# Mutating a nanobody against a cytochrome c biogenesis protein

The target was a cytochrome C biogenesis protein from *Flavivirga eckloniae*, possibly a single domain of it. Its site combined strands with loops carrying prolines, aromatics and acidic residues.

Target sequence: MLWFFIFGLQTVVAQMHKPVTWRTSVVQISDTEFDLIATSAIKIKWHMYSQQVPENGPQPTVFSFIKSNDFELVDTPREVGGKTKYDPVFDMRITYFERKAVFKQRIKIKNGNGFNVKGKVAFMACDDVRCIPPKYVDLRFDVPAISTETVVKVNTH

Starting nanobody (VHH): EVQLVESGGGQVETGGSLRLSCQASGSIDAGQIVAWFRQRPGKEREFVATIRSKGGKTTYGSSVKGRFTISRDNAKSTVYLQMNSLKPEDTAVYYCYAFFGIEMSWGQGTQVTVSS

All structures and binding effects here were computed, and none was measured. Numbering runs sequentially along each chain, without an antibody scheme. Mutations are always in the binder, and "the baseline" means the best design so far.

## 1. Y97A and I102V

In CDR3, Y97 hydrogen-bonded to target Q59 and touched P134, while I102 lay against target V62 and S64, its backbone bonding to Y136. Together the mutations were predicted to impair binding severely, and no reliable pose emerged. Both trimmed side chains that contacted the target, so either could have been responsible.

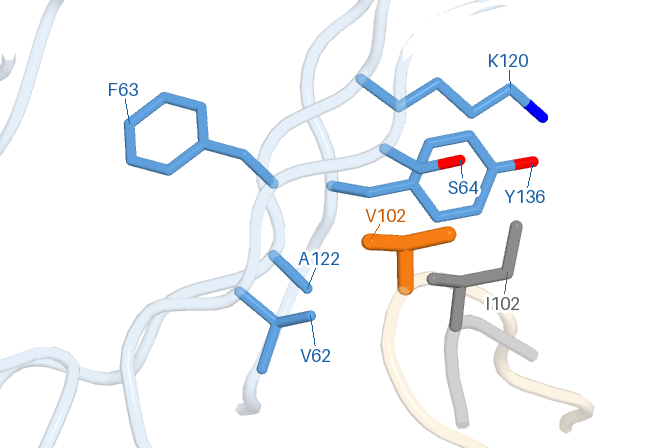
I102V near target V62, S64 and Y136, with the old side chain gray, the new one orange and target residues blue. The close-ups each come from a single predicted structure, whose polar contacts are dashed; the text counts only contacts that most of the models share.

## 2. K57S and F100Y

K57 in CDR2 formed a salt bridge with target E55 and touched N56; F100 in CDR3 had no consistent contact. Predicted binding was essentially unchanged, so the baseline stayed. Serine still touched N56, and Y100 found no steady partner. The salt bridge seemed dispensable, as exposed ones often are.

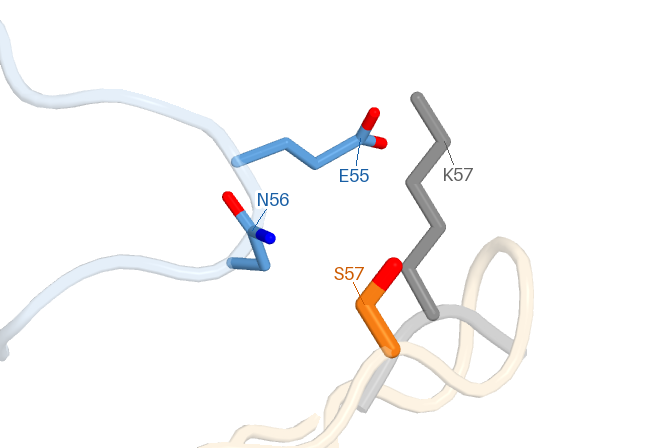
K57S beside target E55 and N56.

## 3. F99H and M104Q

These CDR3 residues covered the target's strands: F99 touched Q59, V62 and A122, and M104 touched A122 and P134 through Y136. The prediction was a large loss of binding, with no dependable pose. Polar replacements probably suited this largely nonpolar patch poorly, though their effects were not separated.

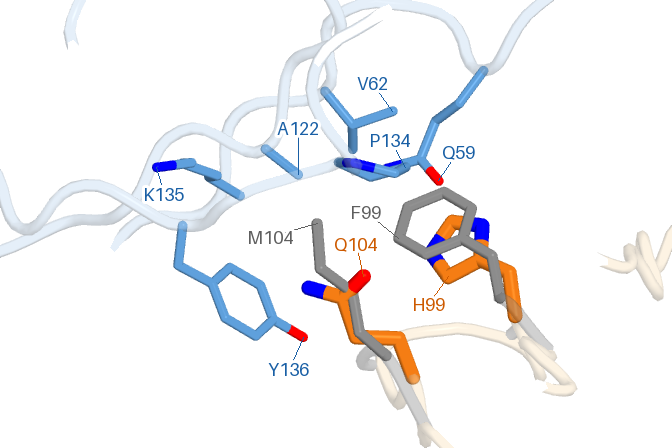
F99H and M104Q overlaid on the earlier pose, near target Q59, V62, A122 and Y136.

## 4. T50N and G55S

In CDR2, T50 only grazed target G57, and G55 had no steady partner. This variant was predicted to improve binding and became the baseline. N50 hydrogen-bonded to the backbone of target G57, and S55 to target E55. Short polar side chains plausibly suited this loop, although neither mutation could be credited alone.

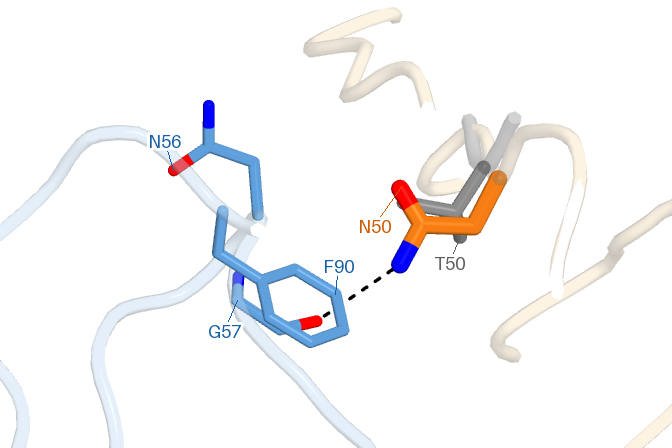
T50N near target N56, G57 and F90.

## 5. F99W

F99 rested on target Q59, V62 and A122. Tryptophan was predicted to impair binding and was dropped. It reached P60 but left A122, and binder K65 lost its salt bridge to target D91. The larger ring may have nudged the whole binder out of place.

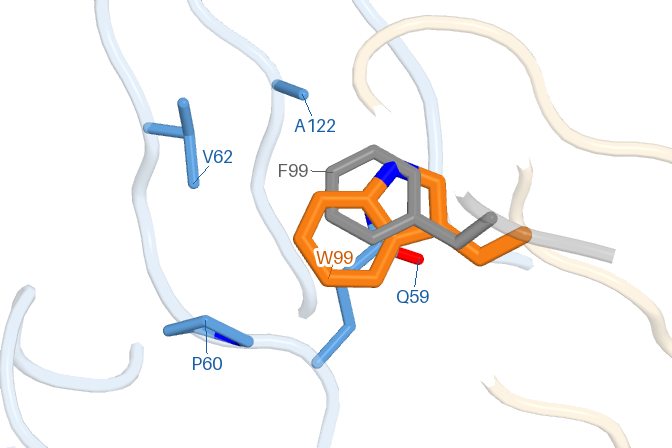
F99W among target Q59, P60, V62 and A122.

## 6. Y97F and E103S

In CDR3, Y97 bonded to target Q59 and lay against it and P134, while E103 just brushed Y136. Predicted binding fell sharply, and no trustworthy pose was found. Removing the tyrosine's hydrogen-bonding hydroxyl was the likelier cause, but E103S could have contributed.

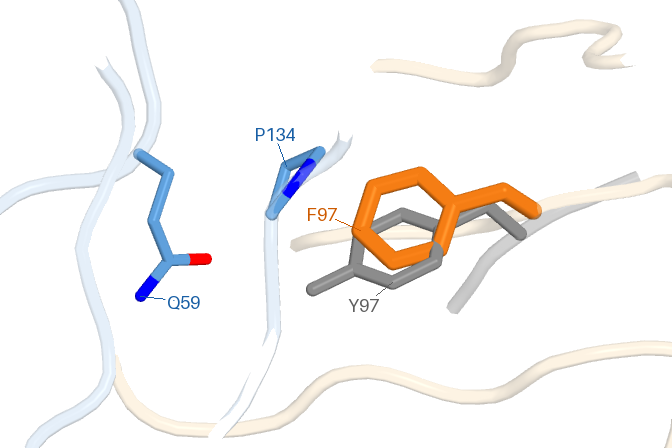
Y97F near target Q59 and P134.

## 7. T59Y and F99I

T59 in CDR2 bonded to the backbone of target N56 and touched F90; F99 covered target Q59, V62 and A122. The pair was predicted to impair binding heavily, leaving the pose uncertain. Tyrosine may have crowded the target's loops, or isoleucine may have failed to replace a flat ring.

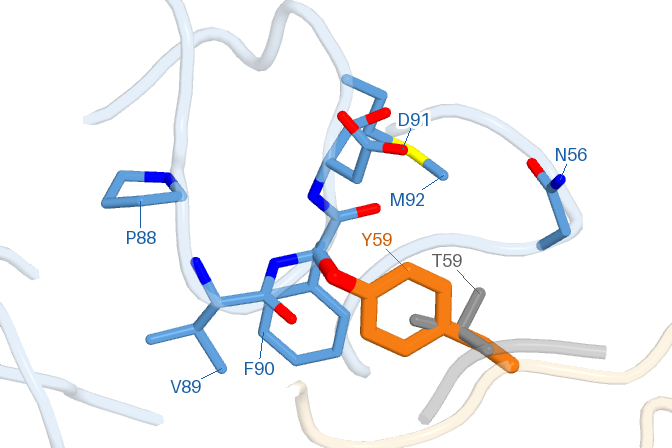
T59Y near target N56, V89, F90 and M92.

## 8. T59S

Here T59, between target N56 and F90, lost only a methyl group. That was predicted to improve binding greatly, and the variant became the baseline. Serine kept the F90 contact but not the N56 bond. Binder R52 gained a bond to the backbone of target P58, while binder K57 lost its salt bridge. Those contacts did not explain so large a gain; perhaps the smaller residue let CDR2 settle better.

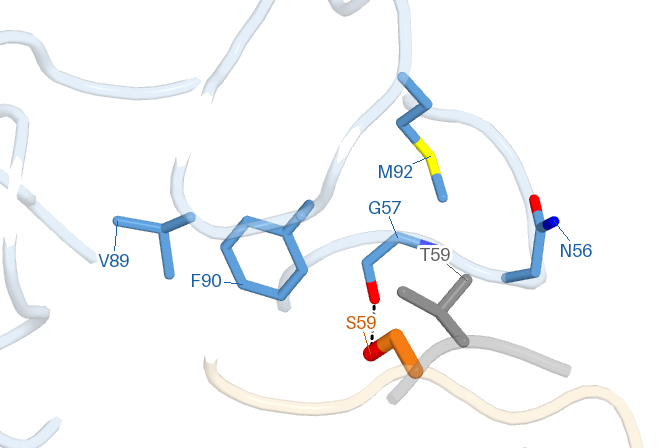
T59S near target N56, G57 and F90.

## 9. S59V

The newly installed S59 sat against target F90. With valine, predicted binding dropped steeply. The F90 contact survived, but binder N50 lost its bond to target G57 and binder F47 left target M124, despite some gains elsewhere. Alongside the threonine result, this suggested that a branched side chain fitted poorly here.

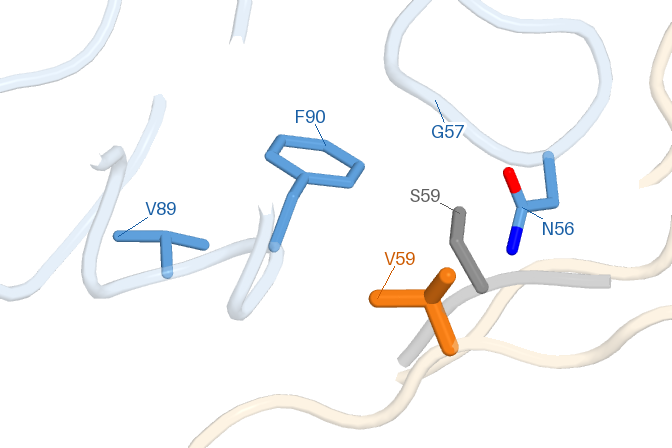
S59V near target N56, G57 and F90.

## 10. N50M and F99N

N50 bonded to the backbone of target G57, and F99 covered target Q59, V62 and A122. Swapping both was predicted to impair binding badly. M50 touched target P58 and M124 but lost the hydrogen bond, N99 only skimmed Q59, and binder E44 lost its bonds to target H17. Each position had probably received the wrong polarity.

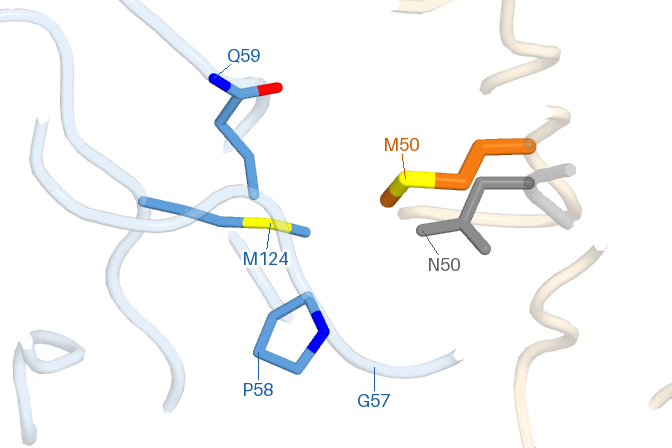
N50M near target G57, P58 and M124.

## 11. G101A and M104T

In CDR3, G101 grazed target V62, while M104 spanned target A122 and P134 through Y136. A large decline in binding was predicted. A101 added no contact, and T104 merely brushed Y136. Threonine was probably too short for the patch, though losing glycine's flexibility may also have mattered.

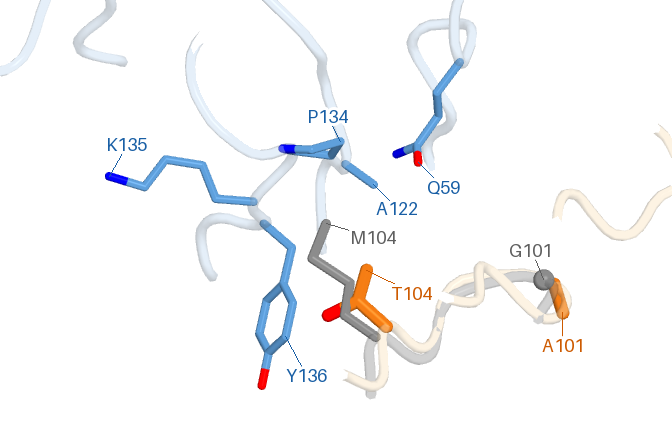
M104T and G101A near target Q59, A122, P134 and Y136.

## 12. G101W and E103P

G101 made little contact with target V62, and the backbone of E103 bonded to target Y136. These mutations were predicted to impair binding strongly. The binder took a different pose, with W101 on target E55 and N56, and P103 on target Q59. Added bulk and a constrained backbone may have made the original CDR3 arrangement untenable.

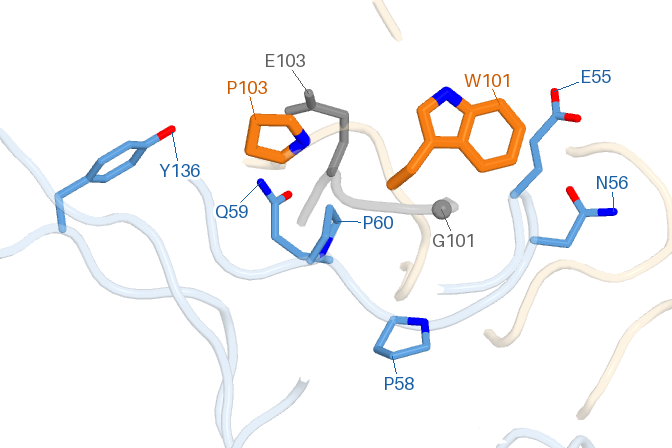
G101W and E103P near target E55, N56 and Q59, with the earlier binder overlaid on the new pose.

## 13. R52Y and K57G

In CDR2, R52 bonded to the backbone of target P54, E55 and P58, and K57 lay against target E55 and N56. The combination was predicted to improve binding and became the baseline. Y52 stretched along target E55, N56 and G57 and kept the P58 bond, while the new glycine hardly touched the target. Binder S55 switched to the backbone of E55, and binder S59 bonded to that of N56. The loop seemed to favor close fit over positive charge, though the two mutations were not separated.

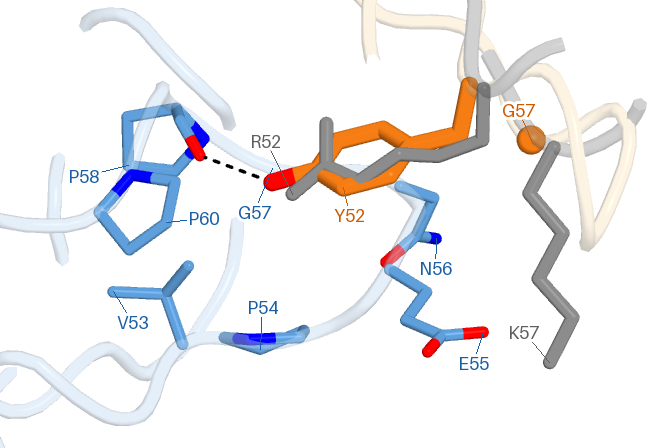
R52Y and K57G along the target loop from P54 to P58.

## 14. F99W and M104F

F99 and M104 met over target A122, covering Q59 and V62 on one side and P134 through Y136 on the other. Enlarging both was predicted to impair binding substantially. W99 again traded A122 for P60, and F104 touched only Y136. Hydrophobicity alone was apparently insufficient without the right shape.

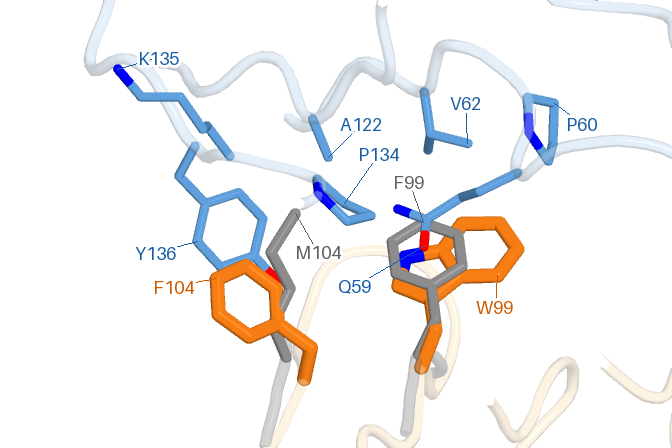
M104F and F99W near target V62, A122, P134 and Y136.

## 15. Y52N and M104E

Y52 lined the target loop from E55 to P58, and M104 covered target A122 and P134 through Y136. Binding was predicted to suffer greatly, and no convincing pose remained. Losing the ring, placing a charge on a nonpolar patch, or both could have explained it.

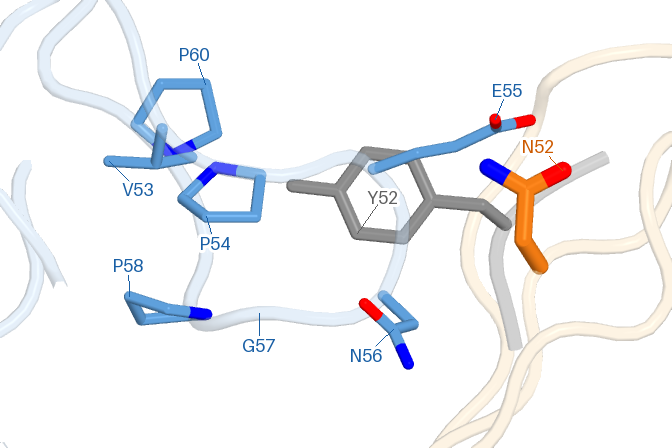
Y52N beside the target loop from P54 to P58.

## 16. Y97H

Y97 bonded to target Q59 and lay against it and P134. Histidine was predicted to impair binding and was not kept. It retained P134 but lost Q59, and binder F47 lost a backbone bond to target C131. The shorter ring probably could not bridge both partners.

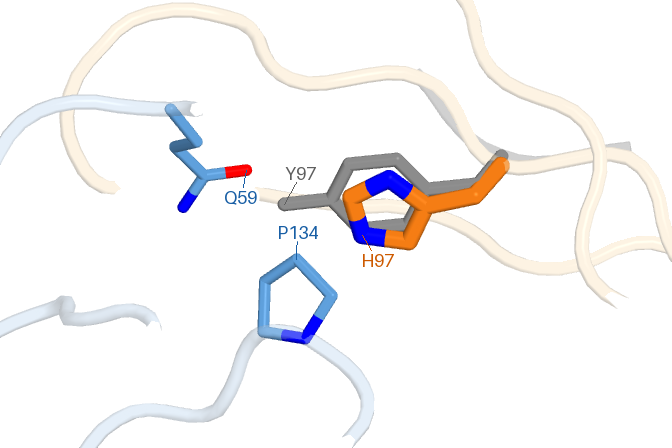
Y97H near target Q59 and P134.

## What this target wants

The best design was variant 13, carrying T50N, R52Y, G55S, K57G and T59S. It had a confidently modelled interface and was predicted to bind far better than the starting nanobody.

Final sequence: EVQLVESGGGQVETGGSLRLSCQASGSIDAGQIVAWFRQRPGKEREFVANIYSKSGGTSYGSSVKGRFTISRDNAKSTVYLQMNSLKPEDTAVYYCYAFFGIEMSWGQGTQVTVSS

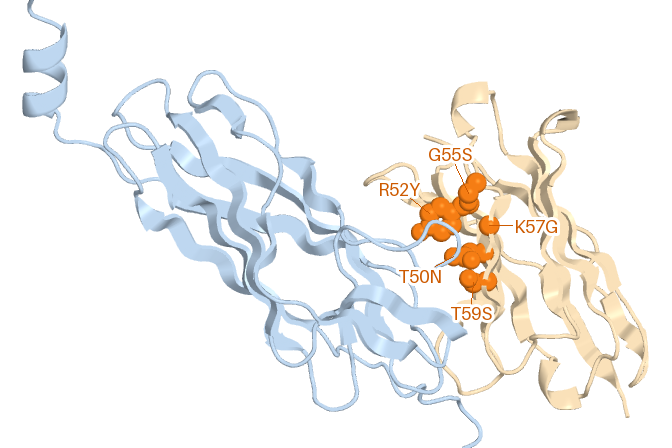
The final complex, with the target pale blue, the binder pale orange and mutated side chains as orange spheres.

In CDR2, the predictions favored fitting the target's E55 to P58 loop through backbone hydrogen bonds, using short polar N50, S55 and S59 and aromatic Y52. A salt bridge to E55 appeared unnecessary. Serine at binder position 59 gave the clearest single gain, beating both threonine and valine.

In CDR3, they favored the original residues: Y97 bridging target Q59 and P134, and hydrophobic F99, I102 and M104 over target V62, A122 and neighboring residues. Framework F37, R45 and W106 met target P133, F47 covered F90 and M124, E44 bonded to H17, and K65 paired with D91; none of these was mutated.

The predictions argued against shortening Y97, enlarging F99 or branching at position 59. Polar replacements at 99 or 104 and larger residues at 101 also fared poorly, but only in double mutants, so those warnings are less certain.